# Side-chain changes in a nanobody against a Pseudomonas DUF1652 protein

The target is a DUF1652 domain-containing protein from Pseudomonas, possibly represented here by a single domain: MALNHSEIERLFAKHMPICSCQAKSHDDGTTTLRFTHRDTHDTLTLDAMPDGQLQTERSIQRLCLTLEGEFTSLLARRDAPASRHG

The starting binder is a nanobody (VHH) of 120 residues: DVQLVESGGGLVQAGGSLGLSCAASGTIPGDNTMGWYRQAPGKQREMVATSFYDNAKLYADSAKGRFTISRDNAKNTVYLQMNSLKPEDTAVYYCNYKRASEGLHVDEYWGQGTQVTVSS

Backbone model:
Amino acid sequence: MALNHSEIERLFAKHMPICSCQAKSHDDGTTTLRFTHRDTHDTLTLDAMPDGQLQTERSIQRLCLTLEGEFTSLLARRDAPASRHG
Amino acid sequence: DVQLVESGGGLVQAGGSLGLSCAASGTIPGDNTMGWYRQAPGKQREMVATSFYDNAKLYADSAKGRFTISRDNAKNTVYLQMNSLKPEDTAVYYCNYKRASEGLHVDEYWGQGTQVTVSS
Repeated sequence: MALNHSEIERLFAKHMPICSCQAKSHDDGTTTLRFTHRDTHDTLTLDAMPDGQLQTERSIQRLCLTLEGEFTSLLARRDAPASRHG
Repeated sequence: DVQLVESGGGLVQAGGSLGLSCAASGTIPGDNTMGWYRQAPGKQREMVATSFYDNAKLYADSAKGRFTISRDNAKNTVYLQMNSLKPEDTAVYYCNYKRASEGLHVDEYWGQGTQVTVSS
């Protein structure tokens, strides 16, 4: 059984606590996830996530590992010294 | 070890379009993300767009509506179509590849970058 929106949102917030999550499912079997950074209020929107990737806590945890990196890249760095490709 | 090869950068006039591609080699089949970051002189590197293995996509606000990310999983290649380019899009664009392993570890790889210059 697919997780409902509230459980998906809760699991993202559990595993990526720097953000809140809003989930909206679509009739085509995908879900849009909107993440809002709790301190800066910057947003990122993940479109067309297949519902199959949102079925378990484990799959949501794996998504959070990559998404937290994307949020950190957008939000945490200002005029840091230049580095060689990362 | 994963290696990333970017191509498609160059000089274009404002309002123009440019397509980037990035091919990954040395990968293991399975879930991964591929995406594009950019860095202008004196600025922090910023995410532009990320494509998930299953074609879910993430866009920075500055790219939404103008840029389109896509991928070909059979070729392990990600593309960025950039339309309506503005001088502020001038930057070195870097390909990024991530793979989340079992547990809490993320392996991350970067390309060498390709210059995009948008003249006014």

Residues are numbered sequentially along each chain, without an antibody numbering scheme. All structures are computed, and every effect on binding is a prediction drawn from them rather than a measurement.

The site spans a target strand (T43 to D47), the following loop (A48 to P50) and helical residues including R62, L65, T66, L67 and E70. Initially, the binder's CDR2 lies along the strand and loop, while its CDR3 reaches the helical surface. Each mutant is compared with the parent sequence, meaning the best design so far.

## 1. S101→G

With S101→G introduced, predicted affinity holds steady. Neither serine nor glycine at this CDR3 position makes a stable target contact, so removing the side chain appears to cost nothing. The parent sequence keeps S101.

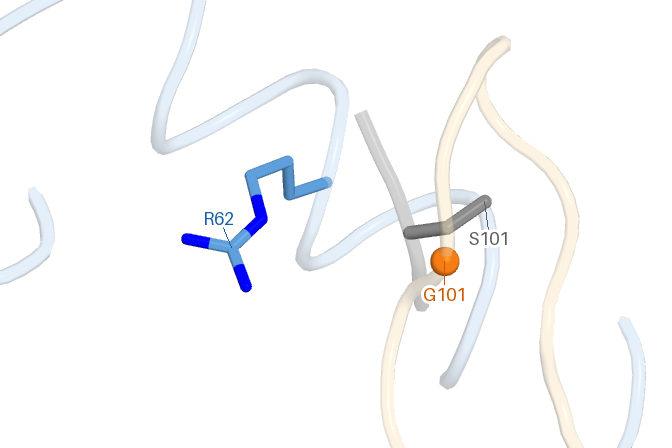
S101→G near target R62, with the old side chain in gray, the new in orange and target residues in blue. These views use one predicted model apiece and draw its polar contacts as dashes; the text goes by what most predictions agree on, which may be fewer bonds.

## 2. A100→Q/S101→E

The A100→Q/S101→E mutant is predicted to bind about as well as the parent sequence. In CDR3, A100 only grazes target R62, L65 and T66, whereas Q100 packs against R62. E101 brushes that arginine without forming a salt bridge. Binder T33, L58 and V106 lose packing with target T66, T45 and L65, respectively, which may offset any gain. Neither change is kept.

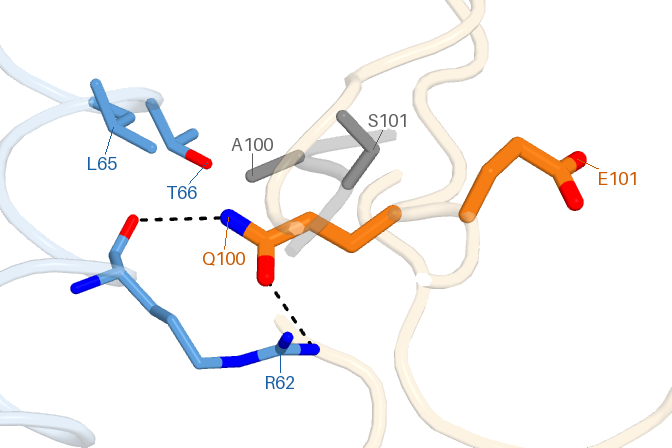
A100→Q/S101→E with target R62, L65 and T66.

## 3. D54→N/K57→R

For D54→N/K57→R, the prediction is an affinity gain. Both positions lie in CDR2. The neutral N54 still rests on target P50 but gives up the aspartate's packing and hydrogen bond with Q53. R57 retains the lysine's backbone hydrogen bond to target D47.

The pose shifts: binder R45 gains target P81, while binder T33, Y37 and F52 leave target T66, S73 and L63, respectively. These contacts do not explain the gain, and this mutant cannot apportion it between the changes. Both enter the parent sequence.

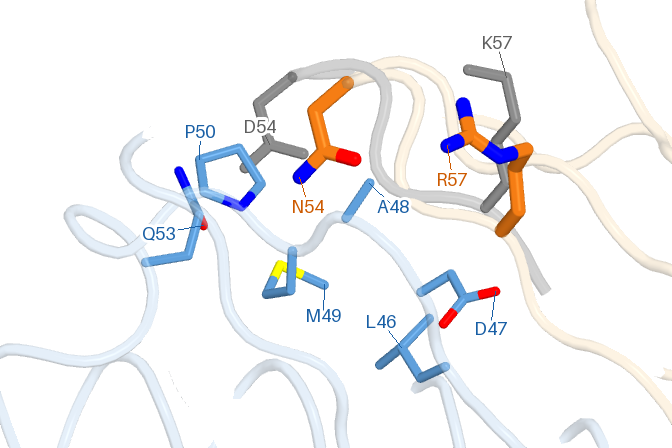
D54→N/K57→R with target L46 through P50 and Q53.

## 4. L58→Y

L58→Y moves predicted binding downward. The CDR2 leucine packs against target L44, L46 and E70. Tyrosine keeps these partners, reaches L67 and hydrogen-bonds to E70, and binder D31 gains a salt bridge to target R62.

However, the pose shifts, breaking the backbone bond from binder Y59 to target T45 and the packing of binder K64 and Q44 on target T45 and R77. The ring may fit only at the expense of strand pairing. L58 stays.

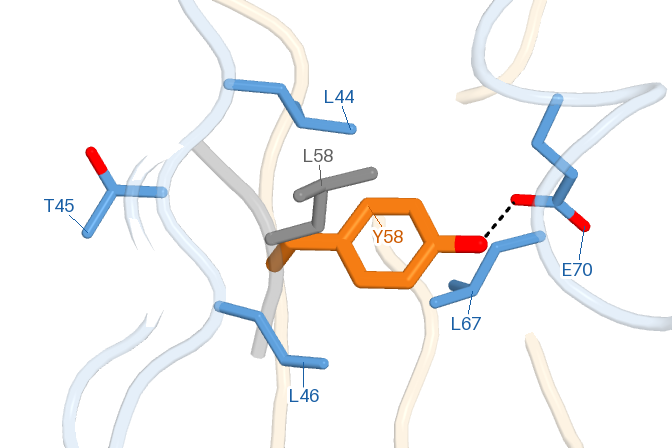
L58→Y with target L44, T45, L46, L67 and E70.

## 5. L58→M/K98→W

Together, L58→M/K98→W weaken predicted binding. Methionine preserves the leucine's contacts and adds target L67. In CDR3, tryptophan trades the lysine's salt bridge with target E70 for packing on T66, which binder F52 no longer contacts. Losing the charge pair is a plausible cause, although neither change is tested alone. Both are discarded.

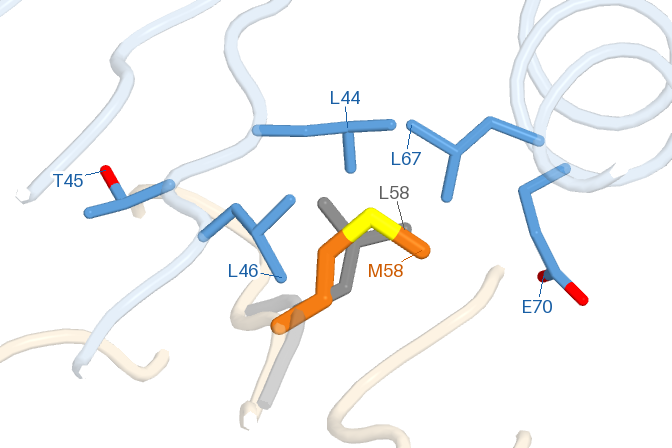
L58→M with target L44, T45, L46, L67 and E70.

## 6. Y59→N

With Y59→N introduced, modeled affinity falls. Y59 in CDR2 forms a backbone hydrogen bond with target T45, whereas N59 only skims L44 and T45. In the shifted pose, binder K64 also leaves T45, and new contacts, including a bond from the binder's S101 backbone to target R62, do not compensate. Asparagine favors extended strands less than tyrosine does, which may loosen the pairing. Y59 is retained.

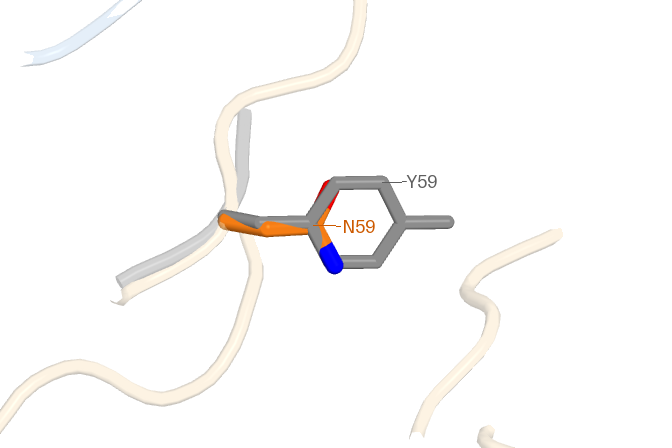
Y59→N, with the old binder superimposed on the new pose.

## 7. N54→D

The N54→D mutant is predicted to bind less well than the parent sequence. Both residues pack on target P50, and the restored aspartate does not recover its original bond to Q53. The pose shifts, with binder V106 gaining target L65 and binder R45 and K64 losing target P81 and T45.

Because R57 remains, this reversal isolates position 54 and supports a contribution from asparagine to the earlier gain. A neutral amide may be easier than a carboxylate to shield from water beside the proline. N54 stays.

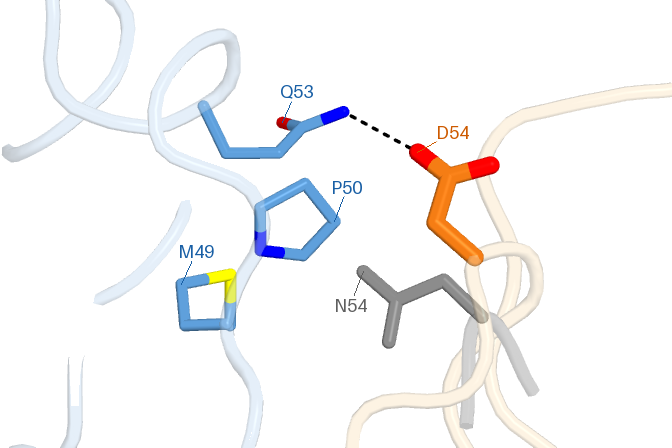
N54→D with target M49, P50 and Q53.

## 8. L58→E

For L58→E, the prediction is a large affinity loss. No reliable pose emerges, so the new contacts are unknown. Glutamate would put a negative charge against the target's hydrophobic L44 and L46 and near its acidic E70, a likely mismatch on both counts. The change is dropped.

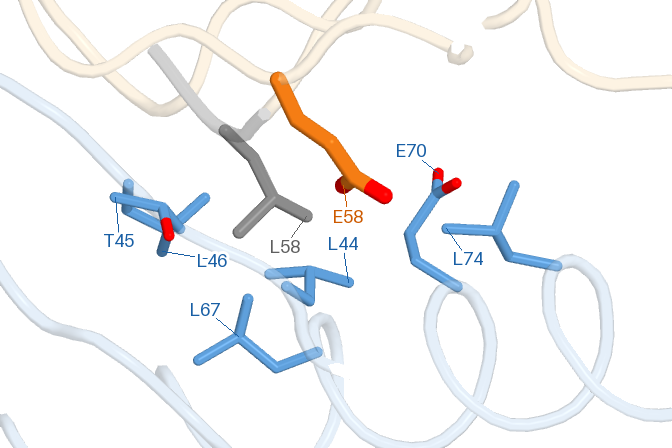
L58→E with target L44, T45, L46, L67, E70 and L74.

## 9. A56→K

A56→K sends predicted binding sharply downward. The CDR2 alanine sits against target M49, while the mutant cannot be placed with confidence. A long, charged side chain may be hard to accommodate in this close, nonpolar contact. The parent sequence keeps A56.

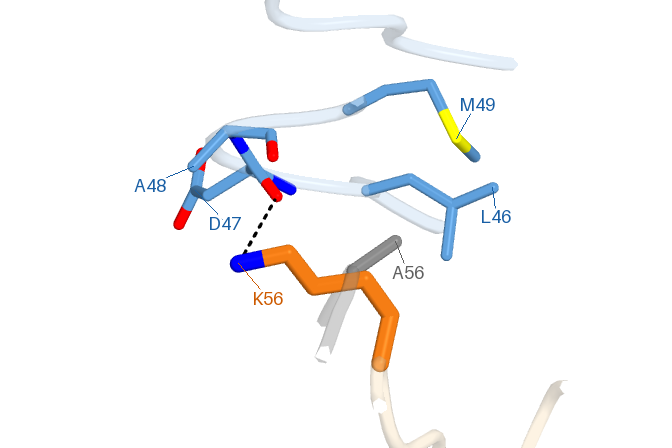
A56→K with target L46, D47, A48 and M49.

## 10. T50→E/N55→H

The CDR2 changes T50→E/N55→H weaken predicted binding. Binder T50 has only marginal contact with target E70, but E50 presses against it, bringing like charges together. H55 packs on target P50, where N55 merely brushed A48. Binder L58 also loses target E70, and binder R45 loses P81. Repulsion is a reasonable explanation, though the two changes are not separated. Neither is kept.

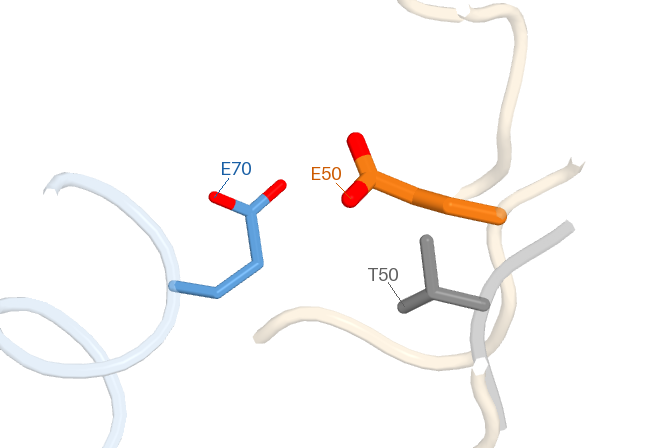
T50→E with target E70.

## 11. A56→P

With A56→P introduced, computed affinity falls. Proline extends the alanine's contact with target M49 to A48 and P50, while binder R45 loses target P81. The wider packing brings no benefit, perhaps because the ring crowds the target loop or constrains the CDR2 backbone. A56 remains.

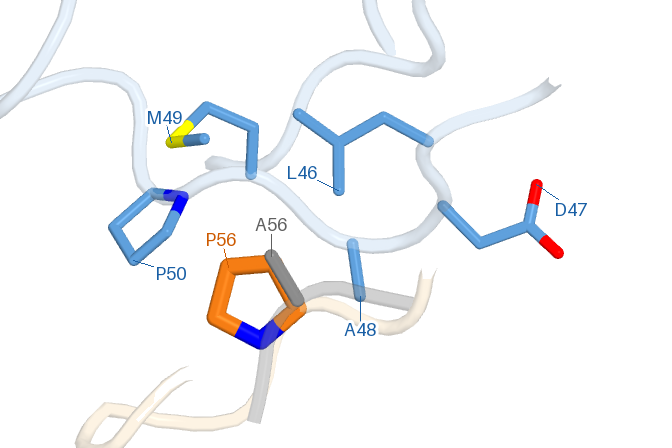
A56→P with target L46 through P50.

## 12. N54→G

The N54→G mutant is predicted to bind more weakly than the parent sequence. Without a side chain, position 54 almost loses touch with target P50. The pose shifts, bringing binder Y53, A56 and A100 to target Q53, L46 and R62, but breaking the bond from binder Y59 to target T45 and the contacts with R77 and P81.

Together with the aspartate result, this suggests that the position benefits from a side chain that reaches P50 without carrying a negative charge. N54 is retained.

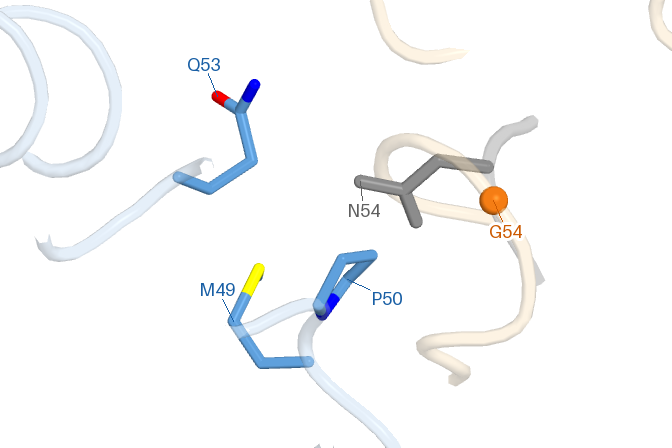
N54→G with target M49, P50 and Q53.

## 13. L58→F

For L58→F, the prediction is a large affinity loss. The model finds no dependable pose to replace the leucine's packing on target L44, L46 and E70. Hydrophobicity alone seems insufficient, and both aromatic rings may be the wrong shape. Tyrosine's hydrogen bond to E70 could explain its smaller penalty, but this is uncertain without a reliable phenylalanine structure. L58 stays.

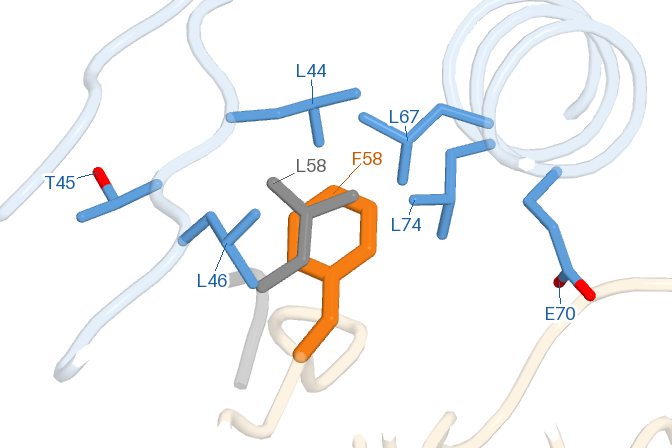
L58→F with target L44, T45, L46, L67, E70 and L74.

## 14. Y59→T

Y59→T leaves predicted binding about level. Threonine, which suits strands well, preserves the backbone bond to target T45 that asparagine lost. This suggests that pairing matters more here than the aromatic ring. Binder R45 and K64 lose target P81 and T45 as the pose shifts, so those packing contacts appear dispensable. With no gain, the parent sequence keeps Y59.

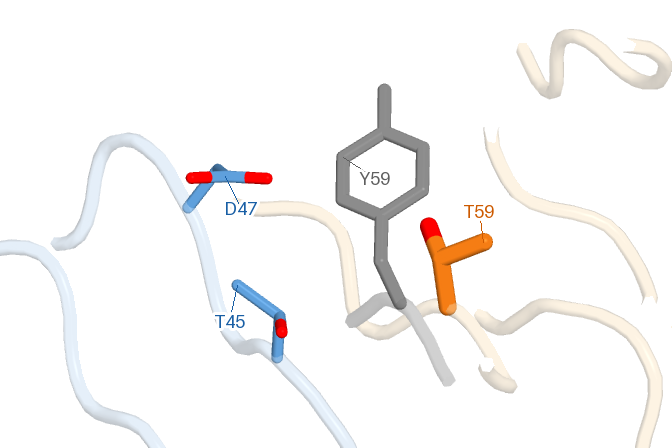
Y59→T with target T45 and D47.

## 15. F52→A

F52→A weakens predicted binding. The CDR2 phenylalanine spans target L46, T66 and L67, linking strand and helix, while alanine makes no lasting contact. The binder shifts, bringing its M47 to target E70 and S73 and its Y53 to target M49, but losing the T45 backbone bond and packing on R77 and P81. The ring probably fills hydrophobic space that steadies the pose, and it is retained.

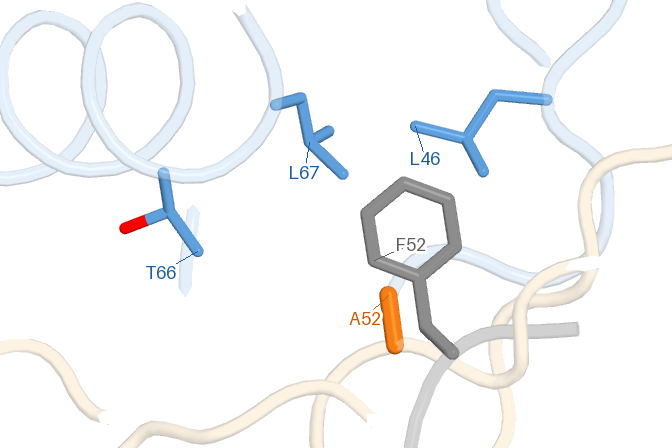
F52→A with target L46, T66 and L67.

## 16. E108→D

With E108→D introduced, predicted affinity rises. E108 in CDR3 only grazes target G86, and the shorter aspartate has no persistent target contact. The new interactions arise at binder G103, whose backbone now hydrogen-bonds with target T66, including its backbone. The effect is therefore probably indirect, through the conformation of CDR3. D108 joins N54 and R57 in the parent sequence.

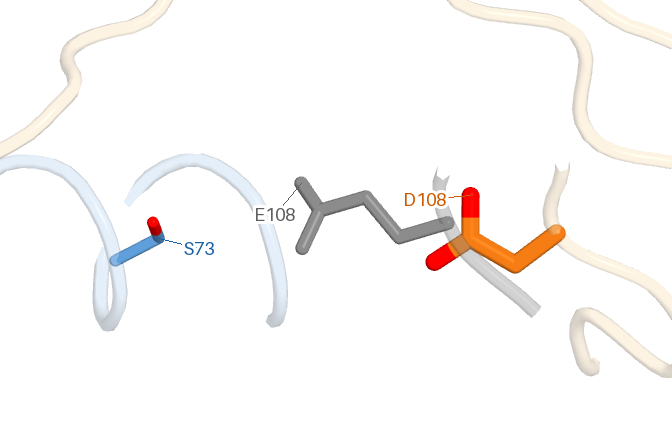
E108→D with target S73.

## 17. A100→L

The A100→L mutant is predicted to bind less well than the parent sequence. Alanine has no stable contact here, while leucine packs on target R62 and L65. The pose shifts, and binder F52 exchanges target T66 for M49 and L67. Backbone bonds from binder D61 to target T43 and from binder G103 to target T66 are lost, which may outweigh the added packing. A100 stays.

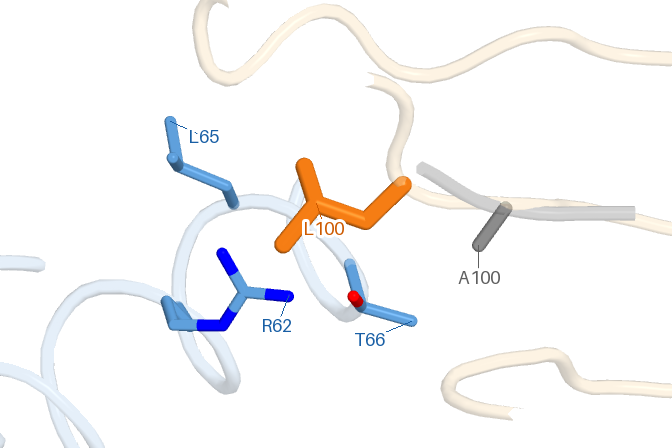
A100→L with target R62, L65 and T66.

## 18. N55→G

For N55→G, the prediction is essentially no change in affinity. The CDR2 asparagine only brushes target A48, and glycine lies just as lightly against D47 and A48. This side chain appears to contribute little, and the change is not adopted.

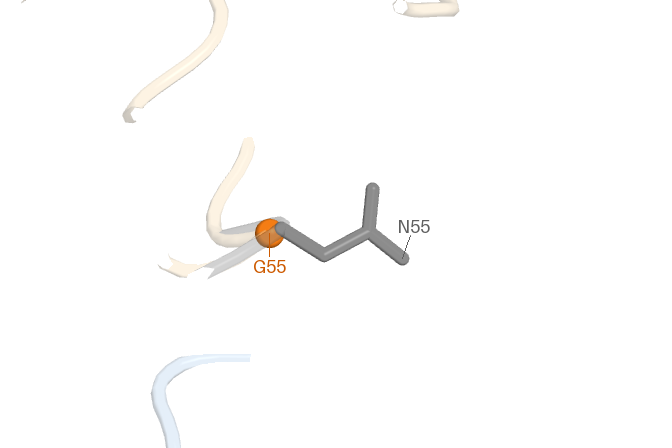
N55→G in close-up.

## The best design and what the target favors

The best design carries D54→N/K57→R/E108→D: DVQLVESGGGLVQAGGSLGLSCAASGTIPGDNTMGWYRQAPGKQREMVATSFYNNARLYADSAKGRFTISRDNAKNTVYLQMNSLKPEDTAVYYCNYKRASEGLHVDDYWGQGTQVTVSS

It is predicted to bind far better than the starting nanobody, with moderate confidence in the modeled interface.

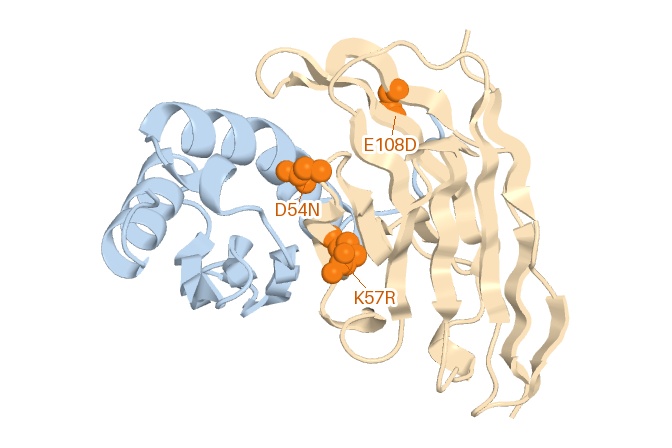
The final complex, with the target in pale blue, the binder in pale orange and the changed side chains as orange spheres.

The predictions favor a binder that pairs its backbone with the target strand: binder R57, Y59 and D61 bond to target D47, T45 and T43. Position 59 accepts tyrosine or threonine, both strand-forming residues. Beside this pairing, the models favor leucine at binder 58 against target L44, L46, L67 and E70, and a large hydrophobic side chain, phenylalanine, at 52 against target L46 and T66. At the target loop, they favor a small alanine at binder 56 against M49 and a neutral asparagine at 54 against P50.

On the helix, target E70 takes a salt bridge from binder K98 and a hydrogen bond from Y37. Binder E102 pairs with target R62, L104 packs on target L65, and G103 bonds to target T66, apparently helped by aspartate at binder 108. Most of these helical contacts are not tested individually. Binder positions 55 and 101 tolerate glycine.

The predictions disfavor acidic residues near target E70, aromatic rings at binder 58, lysine or proline at 56, aspartate or glycine at 54, alanine at 52, asparagine at 59 and leucine at 100. Extra side-chain packing does not improve predicted binding where it comes at the cost of the backbone hydrogen bonds.